Side-chain replacements in a minibinder against PTS sugar transporter subunit IIA

The target is PTS sugar transporter subunit IIA from Candidatus Puniceispirillum sp., possibly a single domain of it.

Target sequence: MPLLDFLPTDGVMTGLSASSKKQLIENIAEHAGSLTGLSARAVFDALMQRERLGSTAIGGGTAIPHAVFADLAHSVVIISILEKPVDFDSNDKKPVDIICTILGPDQADCDHLKLVSTASKRLADDSLRDGLRGARTASDVRRCLQPSQATAA

Starting binder sequence: SGSAGTKIVLKVFKRFLKKYGSGSLKKMVERLKKAKGAKEREKAIKQFMNDNPHILDEEVIELLQKLVKSVKDPKKWKKAAEELDKKVKEVLN

Co-folded model of the target and the binder:
């Protein structure tokens, strides 16, 4: 599952600032609403509800907020790179500056679940995280996420 | 009935709870313990899959989907639970 197949051109947010986890998710939800036509409030509520069950941080300053919606036909990936890390209740206590938000259809038997699993494995890679932190443009982020570059030794 | 398969499924979810220790996983274990029939078990497993794909391997996701499809047939349920338990032991250890 290539992440780039689900990342729209406008799905990259670089240089983002937020003062809290809640504000960060609110900013992401507003952007997601403009990309998907979903209600920004519905996206915010779903993502926050999921976070209250336990953090979606995977360690190393990375989180993968995710939610499913009946009104989506296809998964959407949104990559957010923060200027300053934000507390995200991570088990490793490290604040996050790389946010991979994944919205998808509400079917357990869909590619959405495998996409989230793939994102978690890709973003556990230190080299990819370092590249994303150095990215200044959407084009830079997309270059970091190329599968051939990610798999080359 | 599905008692033997359900015990195996509970064991699997407790392995996830032990490794990741989240409130979401605690709630899923309790939902499965309290499930009175196939429909409640199906809902609990689907909710777990939707909430936690970031900690699941693709093969584990496929085995959970097979488990969901087996929820109404006690023999298939037990067999799917055994396959899932074997894979989850490998992945989490």
């Amino acid at each position: 599952m290539p992440l780039l197949d689900f990342l729209p051109t406008d799905g990259v947010m670089t240089g983002l600032s937020a003062s809290s986890k809640k504000q960060l998710i609110e900013n992401i939800a507003e952007h997601a609403g403009s990309l998907t036509g979903l209600s920004a409030r519905a996206v915010f509520d779903a993502l926050m509800q999921r976070e209250r069950l336990g953090s979606t941080a995977i360690g190393g300053g990375t989180a993968i907020p995710h939610a499913v919606f009946a009104d989506l036909a296809h998964s959407v990936v949104i990559i957010s790179i923060l200027e300053k890390p934000v507390d995200f209740d991570s088990n490793d206590k490290k604040p996050v500056d790389i946010i991979c938000t994944i919205l998808g259809p509400d079917q357990a038997d869909c590619d959405h679940l495998k996409l989230v699993s793939t994102a978690s494995k890709r973003l556990a890679d230190d080299s990819l995280r370092d590249g994303l932190r150095g990215a200044r443009t959407a084009s830079d982020v997309r270059r970091c996420l190329q599968p051939s570059q990610a798999t080359a030794a | 009935s599905g008692s033997a398969g359900t015990k195996i499924v509970l064991k699997v979810f407790k392995r996830f709870l032990k490794k990741y220790g989240s409130g979401s996983l605690k709630k899923m274990v309790e939902r499965l313990k309290k499930a009175k029939g196939a429909k409640e078990r199906e809902k609990a497993i689907k909710q777990f899959m939707n909430d936690n794909p970031h900690i699941l391997d693709e093969e584990v996701i496929e085995l959970l989907q097979k488990l969901v499809k087996s929820v109404k047939d006690p023999k298939k349920w037990k067999k799917a639970a055994e396959e899932l338990d074997k894979k989850v032991k490998e992945v989490l250890n």

All structures and binding effects described here come from computation rather than measurement.

Round 1 makes P53→A + H54→Q in a binder loop. P53 packs against target H66, L113 and V116, while H54 contacts target T56 and H66 and makes a backbone hydrogen bond to S120. The pair appears to leave predicted binding unchanged and is not kept. A53 loses target H66, but Q54 and binder N50 both hydrogen-bond to it, and Q54 trades target T56 for I58. Gains and losses may cancel.

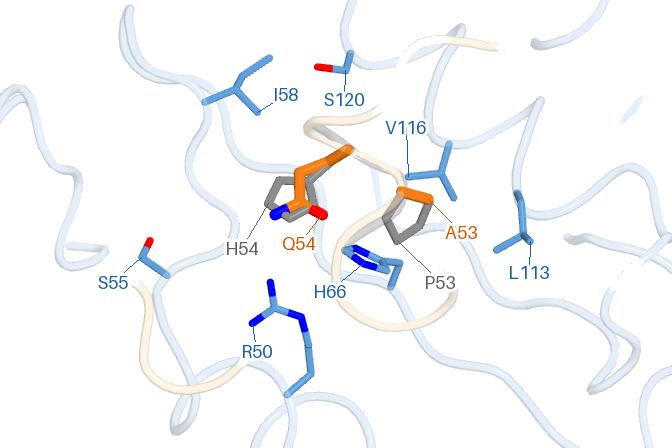
P53→A + H54→Q near target I58, H66, L113 and V116, with old side chains gray, new ones orange and target residues blue. Throughout, dashed lines are the polar contacts of just the one model drawn; the description keeps to bonds found in a majority of the models.

Round 2 tests L56→E in the same loop, where the leucine makes a backbone hydrogen bond to target S117. The replacement likely makes a far looser binder than the parent sequence, and no reliable pose emerges. A backbone bond does not explain a need for leucine, which may instead support the loop's shape.

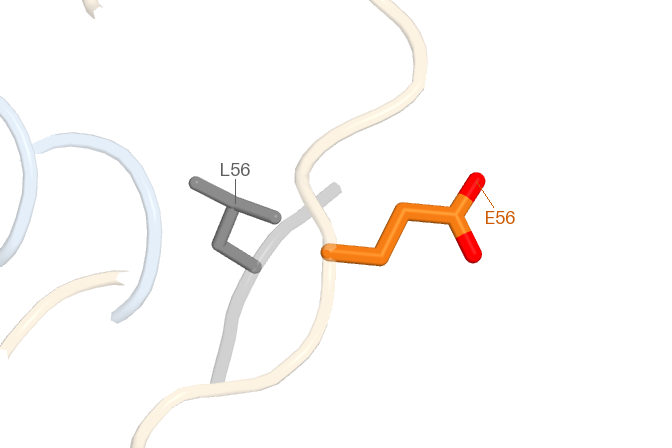
L56→E, with no target residue near enough to be drawn.

Round 3 combines D57→T + E58→F. Binder D57, in the loop, forms a salt bridge with target K121, and E58, in helix 4, forms one with K114. Predicted binding is sharply reduced, and the binder cannot be placed with confidence. Removing both negative charges from beside these lysines is a plausible cause, though their shares are unknown.

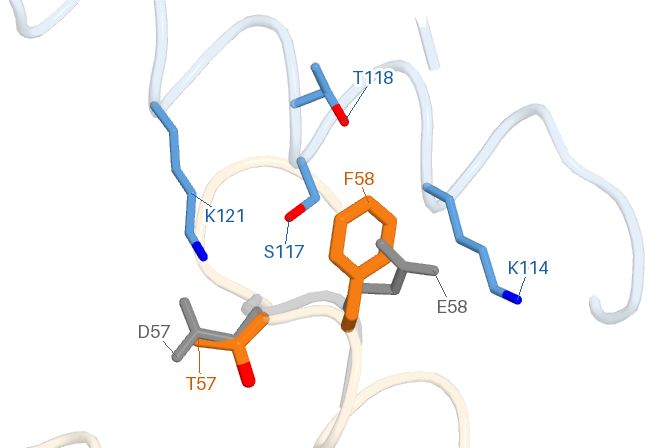
D57→T + E58→F, overlaid on the parent's pose, near target K114 and K121.

Round 4 makes S24→A + Q65→M. Binder S24, in helix 2, packs on target L53 and shares a backbone hydrogen bond with it. Q65, in helix 4, hydrogen-bonds to the backbone of target A108 and touches D109. The mutant looks like an improvement in the prediction and becomes the parent sequence. A24 keeps both contacts, M65 only grazes target A108, and binder N50 now meets target V68. Alanine may suit the helix and the neighboring leucine better, but neither replacement is isolated.

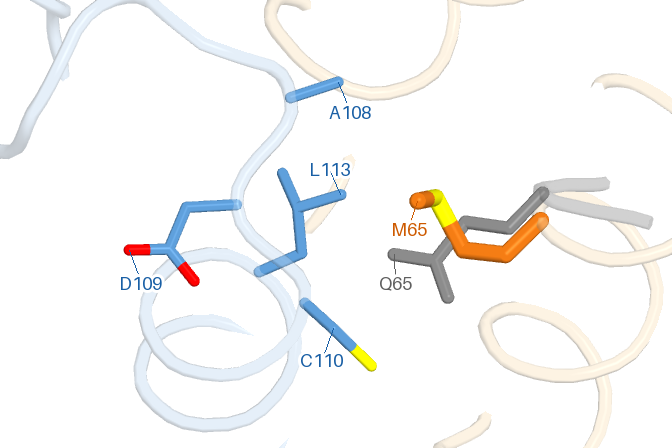
Q65→M beside target A108, D109, C110 and L113.

Round 5 pairs P53→A + E62→D. The proline sits on target H66, L113 and V116, and E62, in helix 4, packs and pairs with target K114. Compared with the parent sequence, the variant is predicted to bind better, and both replacements are carried forward. A53 retains target L113 and V116, and D62 retains the salt bridge. Backbone hydrogen bonds appear from binder G23 to target L53 and from binder N50 to target H66. Smaller side chains may allow a closer fit, although P53→A brought no net gain with its round 1 partner.

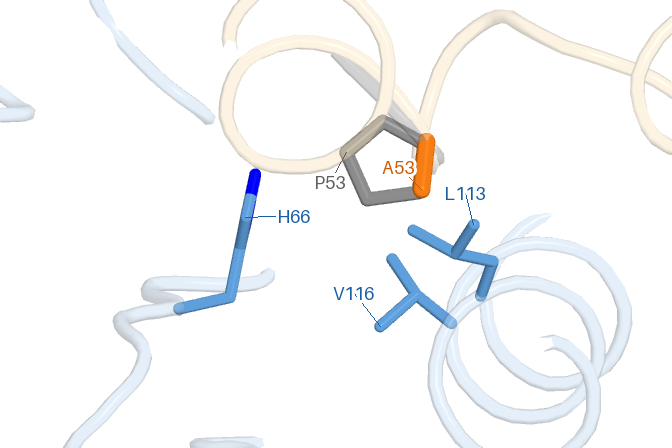
P53→A beside target H66, L113 and V116.

Round 6 introduces A53→L + H54→W. Binder A53 rests on target L113 and V116, and H54 on T56 and H66. On this prediction, the pair would make binding much weaker, with no dependable pose. Two larger side chains probably overcrowd this part of the loop.

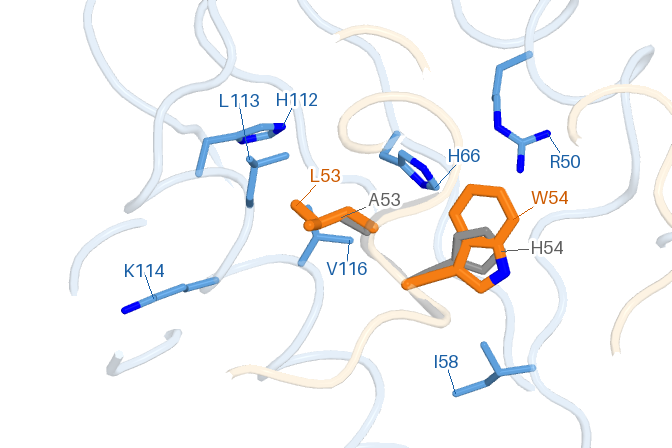
A53→L + H54→W, overlaid on the parent's pose, near target I58, H66, L113 and V116.

Round 7 makes H54→M + D62→E, changing the binder's histidine against target T56 and H66 and its aspartate paired with target K114. The combination appears to impair predicted binding and is dropped. M54 keeps the backbone bond to target S120 but exchanges T56 and H66 for I58, while E62 preserves the salt bridge. Either leaving H66 or undoing the round 5 shortening could be responsible.

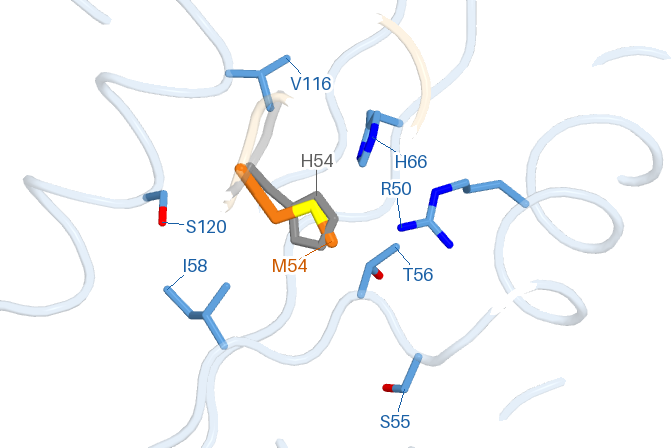
H54→M among target T56, I58, H66 and S120.

Round 8 tests M65→P in helix 4, where the methionine only brushes target A108 and L113. The result is likely a much looser binder than the parent sequence. P65 and binder I61 reach target C110, but target L53 loses its hydrogen bond with binder G23 and its packing with A24. Proline lacks the amide hydrogen that a helix needs, so it may distort helix 4 and shift the whole binder.

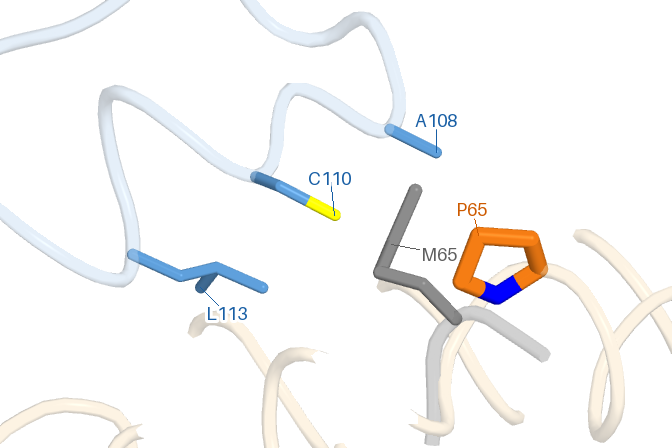
M65→P beside target A108, C110 and L113.

Round 9 combines K46→E + I61→R. Binder K46, in helix 3, lies against target A108, and I61, in helix 4, against L113 and K114. Computed binding drops steeply, and no trustworthy pose is found. Arginine would put a positive charge on a nonpolar patch beside a lysine, a likely penalty, although the charge reversal at 46 may contribute.

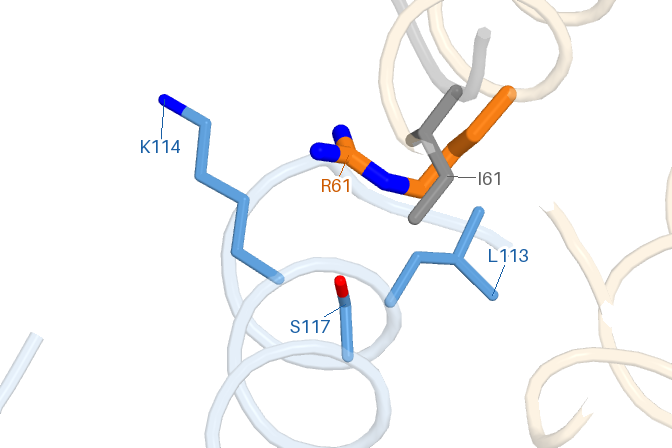
I61→R near target L113, K114 and S117.

Round 10 makes H54→D alone, again replacing the binder residue that touches target T56, H66 and S120. The mutant looks level with the parent sequence in the prediction and is not adopted. D54 keeps target H66 and the backbone bond to S120, while the T56 contact and binder N50's bond to H66 disappear. As with glutamine, a modest polar side chain that still reaches H66 seems sufficient.

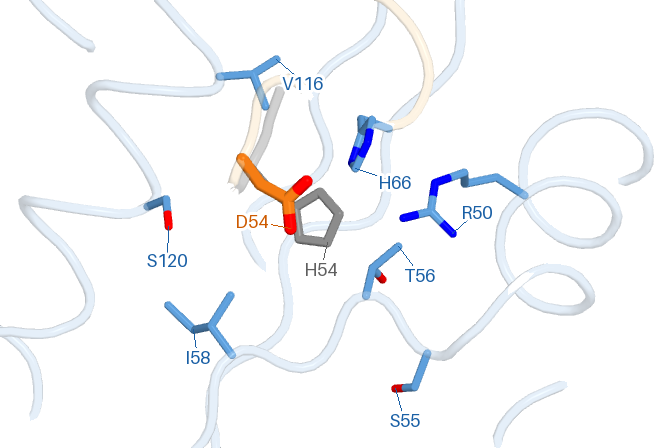
H54→D among target T56, H66 and S120.

Round 11 pairs K27→Q + D51→S. Binder K27, in helix 2, hardly reaches target L53. D51, in helix 3, makes backbone hydrogen bonds to target R50 and H66 and packs on R50. Predicted binding is judged equivalent, so the parent sequence stands. Q27 packs on target L53, and S51 loses the R50 packing but keeps both bonds, which suggests that the aspartate's charge is dispensable.

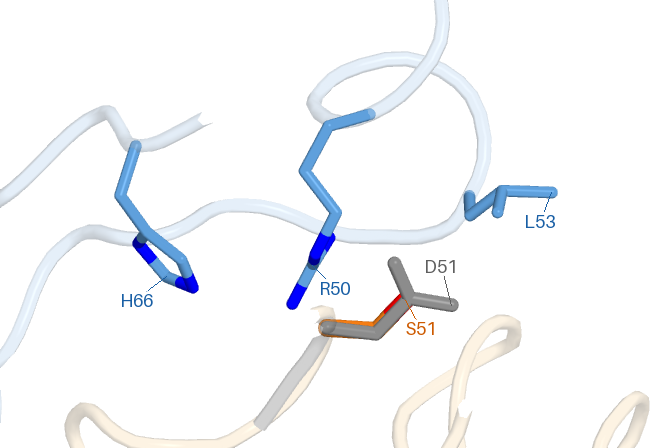
D51→S near target R50, L53 and H66.

Round 12 tests M49→L in helix 3, where the methionine packs on target L113. On this prediction, binding would be about the same, and methionine stays. Leucine makes the same contact, so either nonpolar side chain seems adequate.

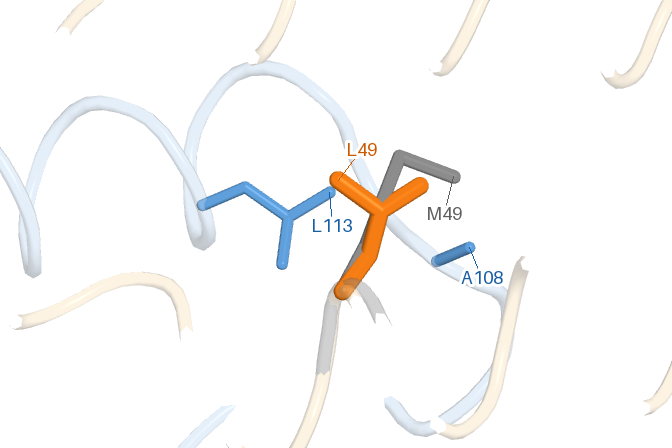
M49→L beside target A108 and L113.

Round 13 makes A24→I, at the binder position that packs and hydrogen-bonds with target L53. The replacement appears to have no effect on predicted binding and is not retained. I24 keeps both interactions and also reaches target R50. There seems to be room for a larger side chain, but little to gain from it.

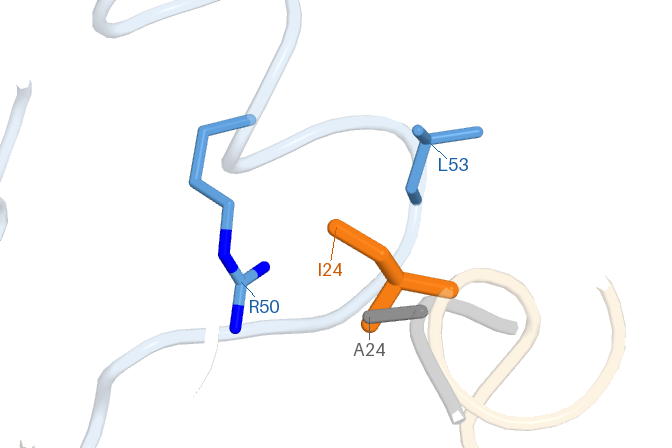
A24→I beside target R50 and L53.

Round 14 combines A24→V + K46→Y, at the binder's contacts with target L53 and A108, respectively. The pair likely loosens binding relative to the parent sequence and is discarded. Both contacts persist, but binder G23 loses its bond to target L53 and binder N50 leaves target V68. Since isoleucine is tolerated at 24, the bulky tyrosine is the likelier cause, though it is not tested alone.

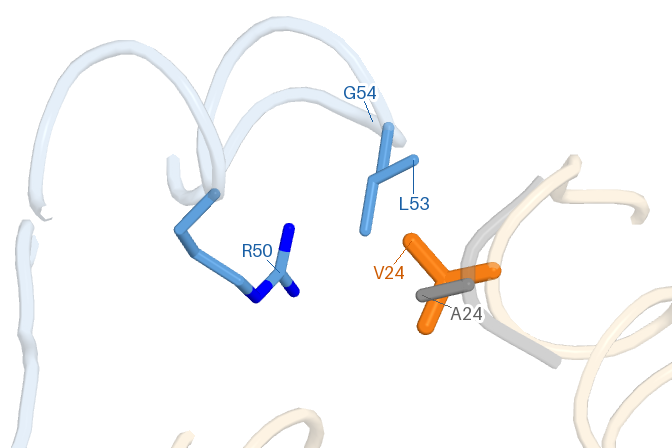
A24→V near target R50, L53 and G54.

Round 15 tests K27→V, where the binder's lysine makes only glancing contact with target L53. Predicted binding is improved, and the replacement is kept. Valine touches that leucine just as lightly, so the contacts do not explain the gain.

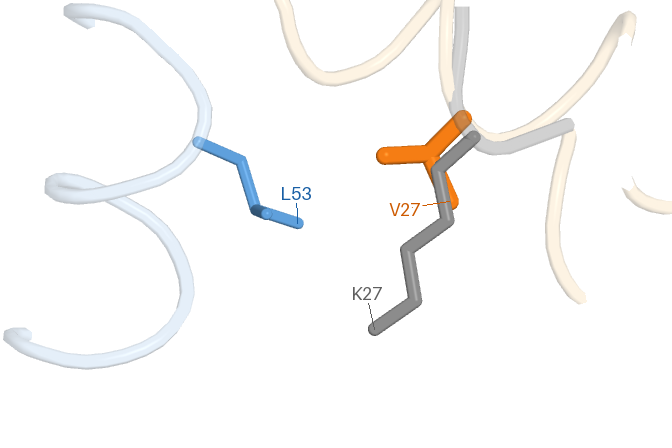
K27→V near target L53.

The best design carries S24→A + K27→V + P53→A + E62→D + Q65→M. It has a confidently modelled interface and is predicted to bind far better than the starting binder.

Final binder sequence: SGSAGTKIVLKVFKRFLKKYGSGALKVMVERLKKAKGAKEREKAIKQFMNDNAHILDEEVIDLLMKLVKSVKDPKKWKKAAEELDKKVKEVLN

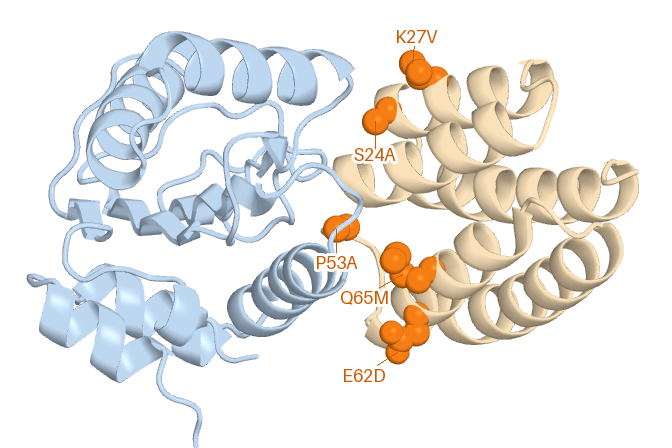
The final complex, with the target pale blue, the binder pale orange and side chains that differ from the start as orange spheres.

The predictions favor nonpolar side chains around target L113, with methionine or leucine at binder 49, a compact residue at 53 and isoleucine at 61. They favor acidic residues at binder 57, 58 and 62, facing target K121 and K114, and a modest polar residue at 54 against target H66. Near target L53, alanine suffices at binder 24 and valine is preferred to lysine at 27. Backbone hydrogen bonds from binder 23, 24, 50, 51, 54 and 56 complete the interface.

The predictions disfavor glutamate in place of binder L56 and proline at 65. On the evidence of paired replacements, they also argue against enlarging 53 and 54 together, removing both acids at 57 and 58, placing arginine at 61 and replacing K46 with glutamate or tyrosine.